Side-chain chemistry of a minibinder against a Mycobacteriales nucleotidyltransferase

This site on a nucleotidyltransferase from Mycobacteriales mixes arginines, acidic residues, nonpolar patches and exposed loop backbone. A binder must cover the nonpolar parts while compensating the polar groups for the water it displaces. All structures here are predicted, and every effect rests on a computed assessment of the interface rather than a measurement.

Target sequence: MPIALTTLFPDGSVPDREWVLGQSIRFDPAAVRARLPDAAMWPDELDSVSAGSGRYRVVSRRDVFEVAARAVQDGSPIVAAQLHVACVVWGTSPGLTMVRALRPLSQPDAAEKLAKALAVVRTEGPVSAYKALSGRNRLKITGLAAGFFTKFLYFGGYDANALTGRPLIYDSRVVDSLRRVTTEEWEIDGPADMYGRYLDLAADWAHDFDTTPDVIERALFGR

Starting minibinder, 87 residues: VDAEDLSPEEIDEFDAHLDKHYPFLDLGRDLDPGLAYGDFAEAMGYDPFSEDPAVRRKGREYYEEQKEQFHKDLAAFLRKVEERRAQ

Computed backbone of the complex, before any changes:
Amino acid sequence: MPIALTTLFPDGSVPDREWVLGQSIRFDPAAVRARLPDAAMWPDELDSVSAGSGRYRVVSRRDVFEVAARAVQDGSPIVAAQLHVACVVWGTSPGLTMVRALRPLSQPDAAEKLAKALAVVRTEGPVSAYKALSGRNRLKITGLAAGFFTKFLYFGGYDANALTGRPLIYDSRVVDSLRRVTTEEWEIDGPADMYGRYLDLAADWAHDFDTTPDVIERALFGR
Amino acid sequence: VDAEDLSPEEIDEFDAHLDKHYPFLDLGRDLDPGLAYGDFAEAMGYDPFSEDPAVRRKGREYYEEQKEQFHKDLAAFLRKVEERRAQ
């Protein structure tokens, strides 16, 4: 499905990928540490991110990719949980939403399931990983749905290889934008086939505009 | 008072309210749409992951109604916190 460049990029130019990697949010490290179910789930990279105002620090996608690189190399459940913490911290505003977004990590087997999902996204691809984490499938973690588990899949699987496809974030803002720009029905926490169609569209649009799929995703996020 | 300005104790108070009145919507407090809808819908007897869109739609419609009530409860809680802090 072709799309006009100005639909995604109203100023007529496609940003370079540094625009994506620099996307950041503030967080309170002490507040996050206080809410972890296990202190070992703290990713040490968050101690080195940029200073913010007062007790806040600033985490970017680039910072989360550093945690992802270590999680990929290590492969252990605890480091996969650390990656997920980084995804939550980057993906929420401080306070109530962060606290509730961390609750899935309290499930007894959450870290093990996250490590398995990381392996699936890197070896079988993002649609297989999405399916495994959703519904009543074997890697489902209570309280964790596509808006946050696709962040985990994105950061953990994006560099895995073009042969498996590239995972992208699929949250409510992306869904709302897809509904507007395609005039099709898209669903929050939709089935794995719908996620696969989204990834295919983003890849086709990235090719058409000579950019990367996550530049397309951020454009959809900002719409 | 914004939700981001709640103290840890105030967050725990509202979490307890959600657990008491909306145990399934606890997953829906993340009204950031990536969290909790599937677990909520399943607990209410809907199949949020059915391949049939009509089956999925029923659960989503019910969740949107509960989400509206959640927003009213959050707004009321934030006003309660403001009044308490003004004393």

Each candidate carries one binder mutation and is compared with the parent sequence, the best design so far. Only an advantageous mutation is carried forward.

We begin with D26E, in the binder's first strand, where Asp26 has no consistent target contact. The predicted effect is strongly positive, and Glu26 enters the parent sequence. It lightly brushes the target around Gly143, Ala145 and Phe148, while binder Arg29 gains a hydrogen bond to the backbone of target Trp90. The extra methylene may bring the carboxylate within reach of the loop and help seat the strand.

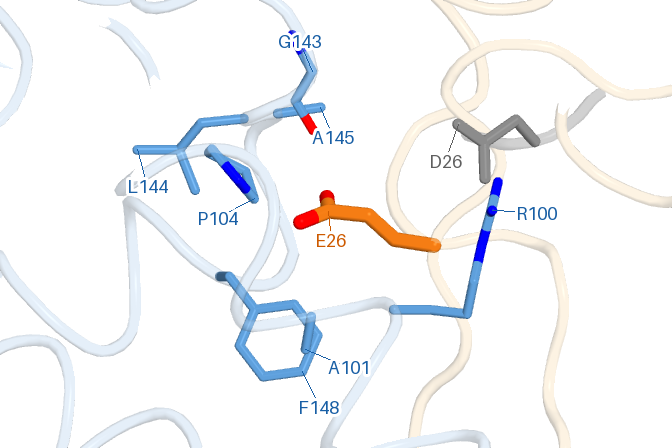
D26E near target Gly143, Leu144, Ala145 and Phe148, with the old binder overlaid on the new pose, the old side chain gray, the new one orange and target residues blue. These views use one predicted model apiece and draw its polar contacts as dashes; the text goes by what most predictions agree on, which may be fewer bonds.

Y22H changes a loop tyrosine that only grazes target Arg100. It is predicted to be advantageous and is kept. Histidine makes equally little contact, although binder Glu26 gains a hydrogen bond to the backbone of target Ala145. The local contacts do not explain the gain, which may be indirect.

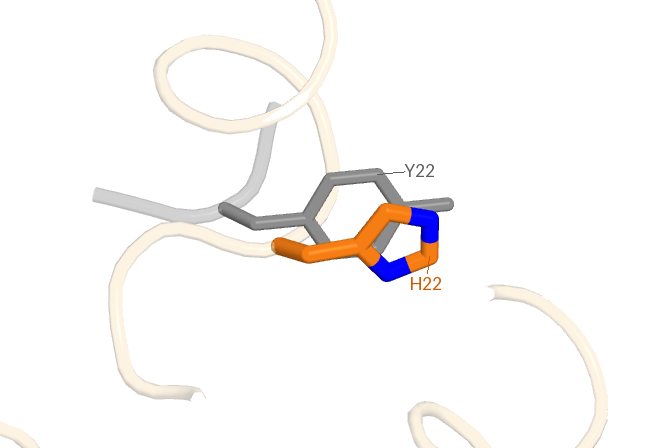
Y22H, with no target residue close enough to draw.

In the second strand, G34D adds a carboxylate where glycine lightly touches target Ser172 and Ile188. The predicted effect is negative. Asp34 hydrogen bonds to Ser172, but binder Glu26 loses its bond to the backbone of target Gly147. The new interaction may not repay that loss and the cost of stripping water from a charge.

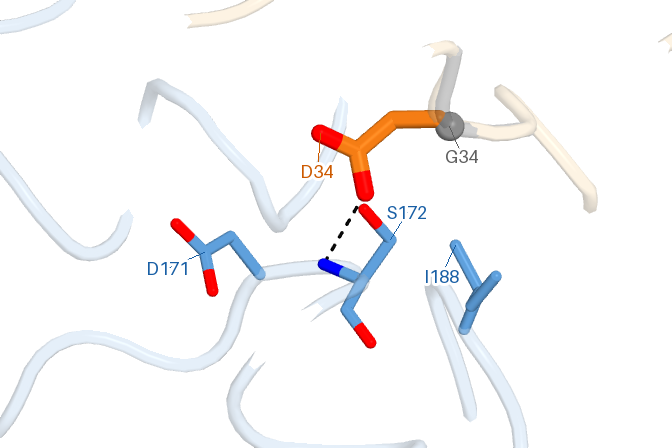
G34D beside target Asp171, Ser172 and Ile188.

L31R replaces a second-strand leucine that rests against target Thr97. This mutation is predicted to be severely damaging. Arginine still meets Thr97, but neighboring binder Asp32 loses its salt bridge to target Arg173. A long, charged side chain probably suits this spot less well than a compact nonpolar one.

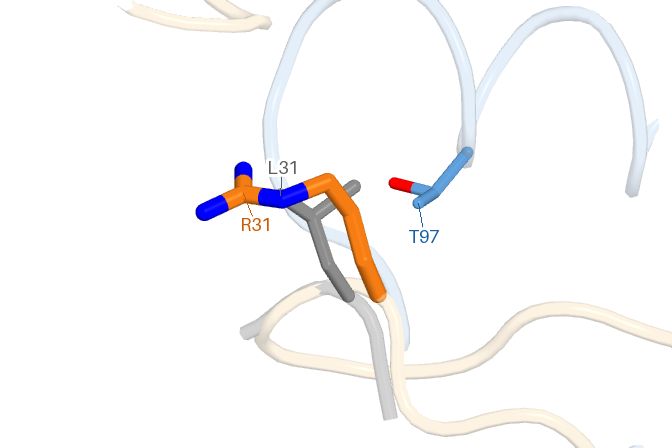
L31R beside target Thr97.

Binder Glu4, in a loop, forms a salt bridge with target Arg26 and lies against target Pro94. For E4R, the predicted effect is strongly negative. Arg4 puts a positive charge near Arg26, so the likely cause is a lost attraction, perhaps compounded by repulsion.

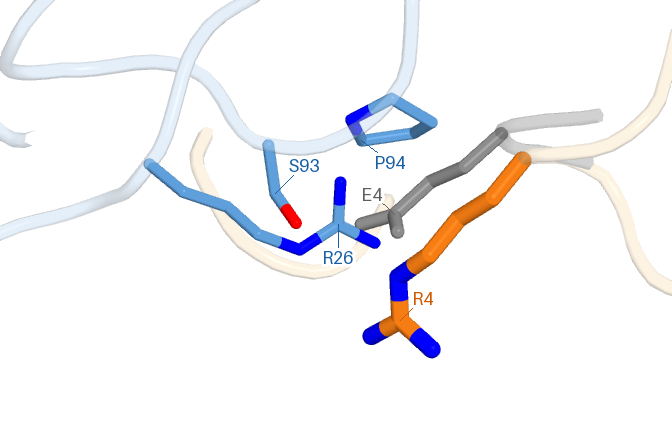
E4R with target Arg26, Ser93 and Pro94.

E4K substitutes lysine for the same glutamate, the partner of target Arg26 and Pro94. It is predicted to be highly damaging. Lys4 makes only glancing contact with Arg26, and its inability to pair with another cation probably accounts for the decline.

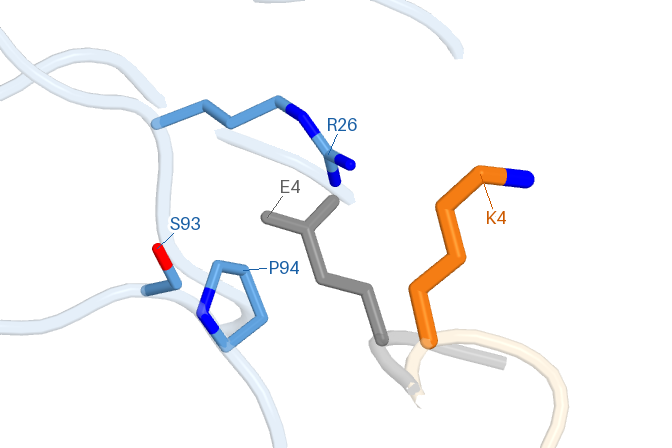
E4K with target Arg26, Ser93 and Pro94.

With E4Y, an aromatic ring takes the glutamate's place beside target Arg26 and Pro94. The predicted effect is negative, though less so than with either basic residue. Tyr4 contacts Pro94, hydrogen bonds to target Ser93 and, through its backbone, bonds to target Tyr56. These interactions may partly offset the missing salt bridge.

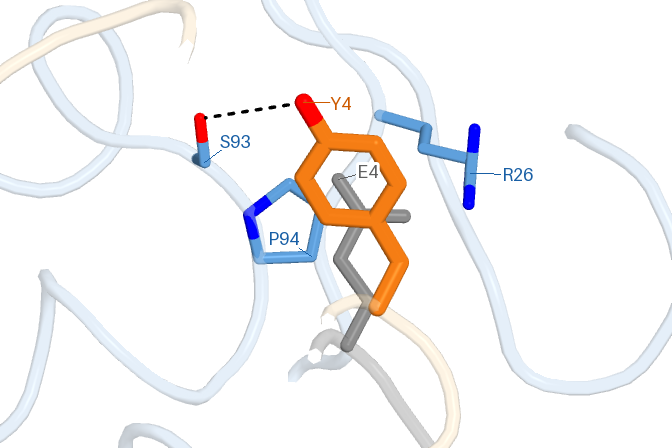
E4Y with target Arg26, Ser93 and Pro94.

In the first helix, D15L replaces an aspartate that pairs with target Arg100 and Arg103. The mutation is predicted to be tolerated, with no clear change, so the parent sequence keeps Asp15. Leucine lies against target Leu96, Val99 and Arg100, and nearby binder backbone gains hydrogen bonds to Arg100. Together these appear to compensate for the lost ion pairs.

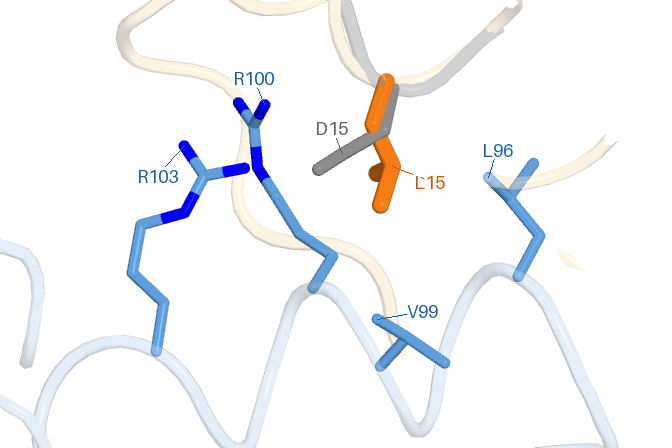
D15L among target Leu96, Val99, Arg100 and Arg103.

Next door, F14I changes a phenylalanine that leans on target Leu96. A large negative effect is predicted. Isoleucine also touches Leu96, so the contacts offer no explanation. Possibly the smaller, beta-branched residue fills the space less well or supports the helix poorly.

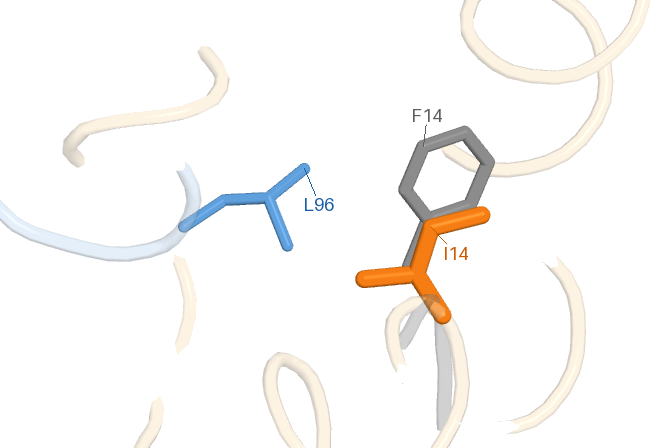
F14I against target Leu96.

E4L puts a nonpolar side chain where glutamate engages target Arg26 and Pro94. The candidate's predicted effect is strongly negative. Leu4 finds no lasting partner on the target. Since neutral and basic replacements all fall behind, loss of the salt bridge is the simplest shared explanation.

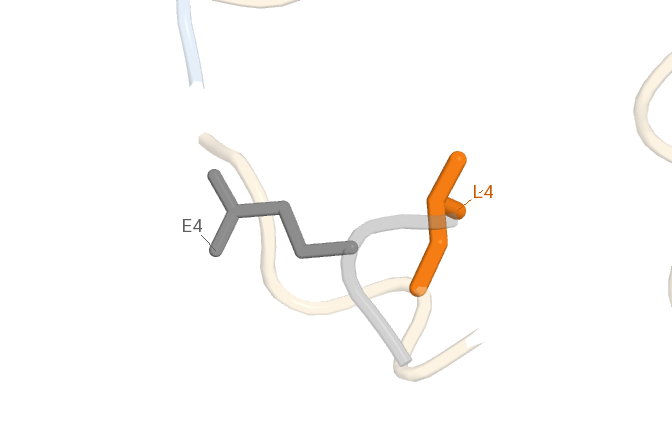
E4L, with the old binder overlaid on the new pose and no target residue close enough to draw.

F49N alters a loop phenylalanine lying across target Ser134, Gly135 and Asn137. It is predicted to be advantageous, and Asn49 joins the parent sequence. The asparagine sits against target Arg136 and hydrogen bonds to its backbone and to Asn137. An amide can both donate and accept hydrogen bonds, which probably suits this polar loop better than a phenyl ring does.

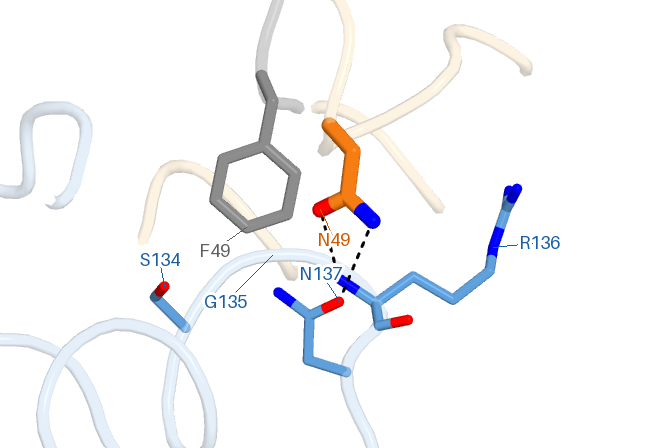
F49N along target Ser134, Gly135, Arg136 and Asn137.

The adjacent binder residue, Pro48, rests on target Gly135 and Arg136. P48L is predicted to be very damaging. Leucine retains both contacts, but binder Glu42 loses its salt bridge to Arg136. Proline restricts the backbone, so its value may lie in holding this loop in shape.

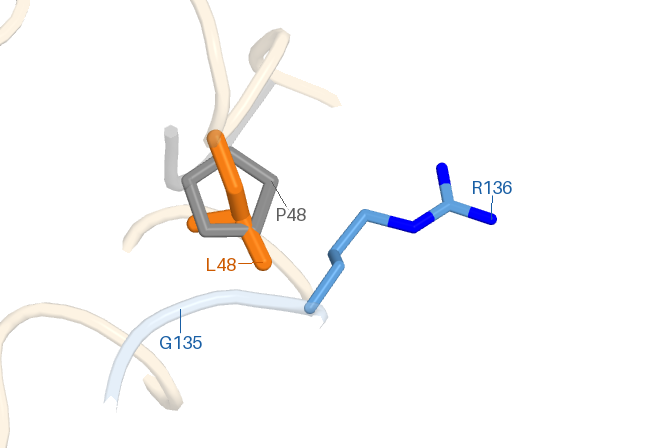
P48L beside target Gly135 and Arg136.

G28R places a long side chain in the first strand, where glycine skims target Gly91, Thr97 and Phe148. The predicted effect is sharply negative. Arg28 reaches target Phe148 and Asp171, while binder Asp32 and Asp39 lose close contact with target Arg173 and Thr142, respectively. Making room for arginine probably shifts the binder.

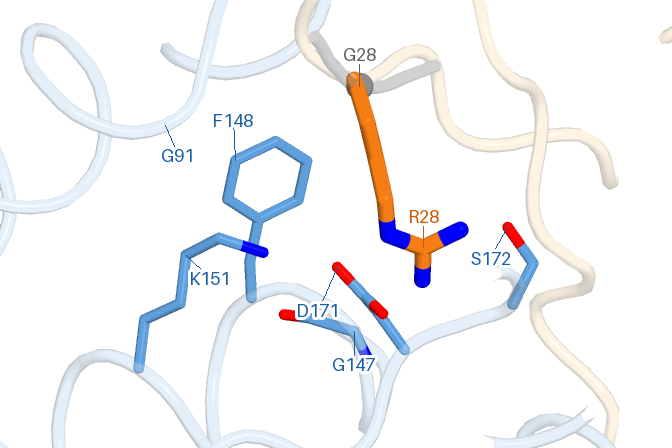
G28R among target Gly91, Phe148, Lys151 and Asp171.

In the same strand, L27D replaces a leucine touching target Thr97. This is predicted to be severely damaging. Aspartate still reaches Thr97, but binder Glu26 loses its hydrogen bond to target Gly147 and its contact with target Phe148. A charge in place of a nonpolar contact may unsettle the strand.

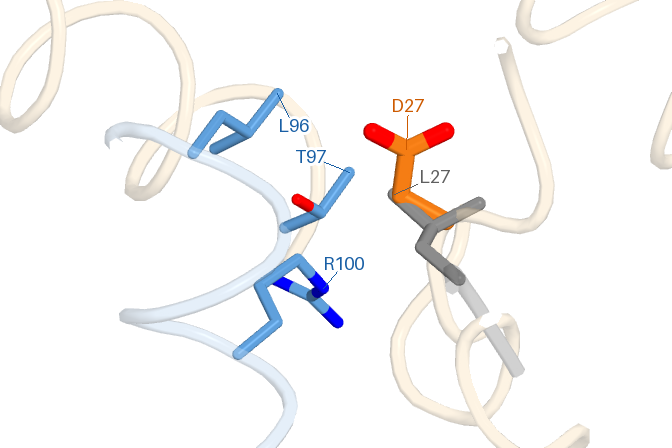
L27D near target Leu96, Thr97 and Arg100.

E26K reverses the charge of a glutamate that now hydrogen bonds to the backbone of target Ala145 and Gly147 and lies against target Phe148. The predicted effect is large and negative. Lysine bonds instead to the backbone of target Gly143. Backbone NH groups probably hold the carboxylate, and a protonated amine cannot accept their hydrogen bonds.

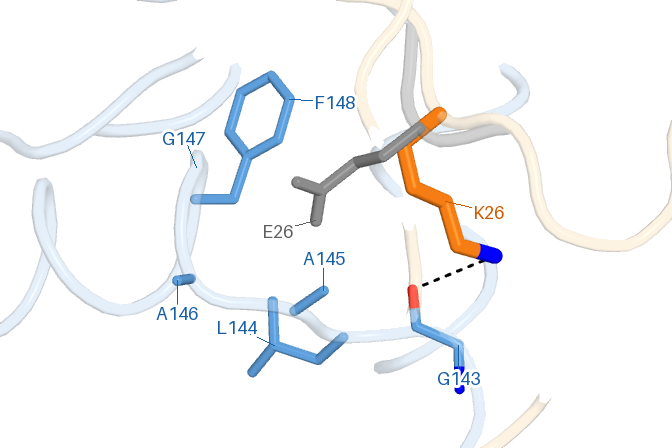
E26K beside target Gly143 through Phe148.

R29P changes a first-strand arginine that touches target Ile25 and hydrogen bonds to the backbones of target Trp90 and Gly91. It is predicted to be tolerated, leaving the parent sequence unchanged. Proline lacks a backbone NH and makes neither bond, but its ring nestles against target Gly91, Thr92 and Phe221, apparently an even exchange.

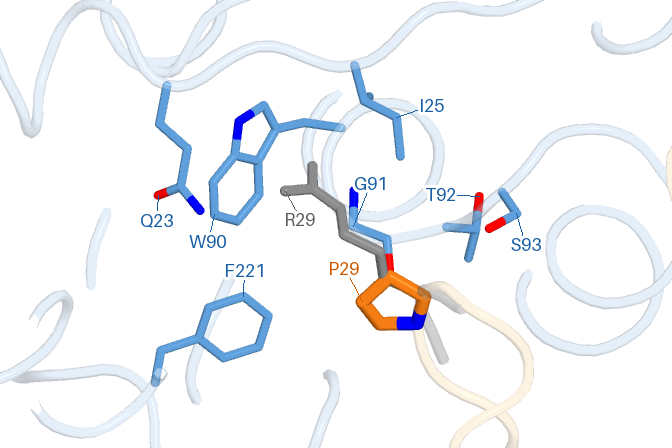
R29P among target Ile25, Trp90, Gly91, Thr92 and Phe221.

In the second helix, Y37R replaces a tyrosine that rests on target Asp189 and bonds to it through the binder backbone. The predicted effect is negative. Arg37 keeps those interactions, adding a salt bridge to target Glu187 and hydrogen bonds to the backbone of target Ile188 and Asp189. The contacts do not explain the decline, though ordering and desolvating arginine may cost more than they return.

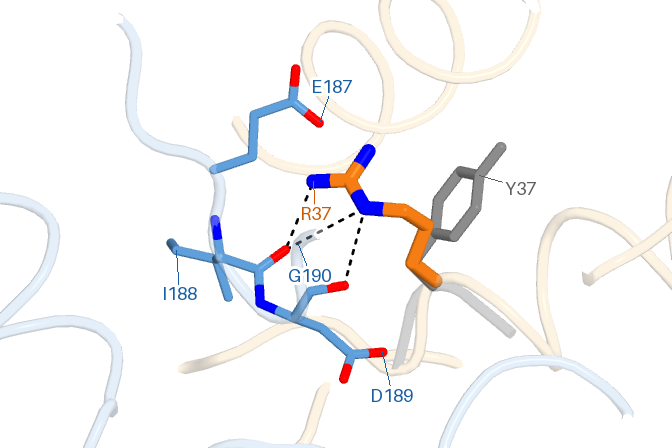
Y37R beside target Glu187, Ile188, Asp189 and Gly190.

The best design in the series combines D26E, Y22H and F49N. It ranks far above the start, and its interface is predicted with confidence.

Final sequence: VDAEDLSPEEIDEFDAHLDKHHPFLELGRDLDPGLAYGDFAEAMGYDPNSEDPAVRRKGREYYEEQKEQFHKDLAAFLRKVEERRAQ

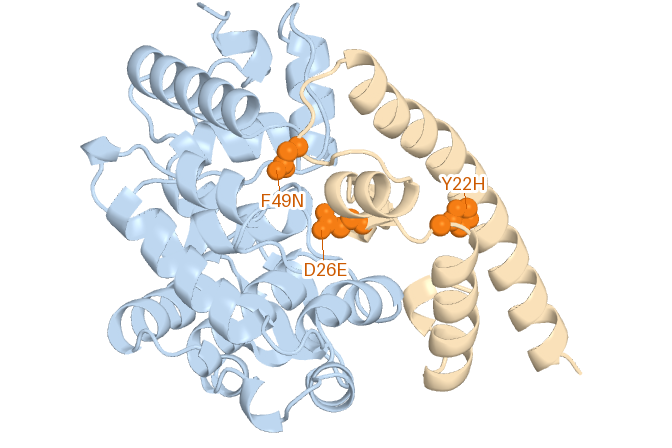
The final complex, with the target pale blue, the binder pale orange and the side chains changed by Y22H, D26E and F49N as orange spheres.

The predictions favor carboxylates at two particular binder positions: Glu4 opposite target Arg26, and Glu26, long enough to reach the backbone of target Ala145 and Gly147. They favor nonpolar side chains against target Leu96 and Thr97, supplied by binder Phe14, Leu27 and Leu31. Along the target loop around Arg136, they prefer binder Pro48 followed by the polar Asn49. Elsewhere in the binder, histidine is favored over tyrosine at 22 and tyrosine over arginine at 37, while positions 15 and 29 can each trade polar bonds for nonpolar contact.

The predictions argue against removing the acid at binder position 4, reversing the charge at 26, placing charges at 27 or 31, or replacing Gly28 and Gly34 with larger, charged residues. They favor side chains that fit their own surroundings while leaving the rest of the interface intact.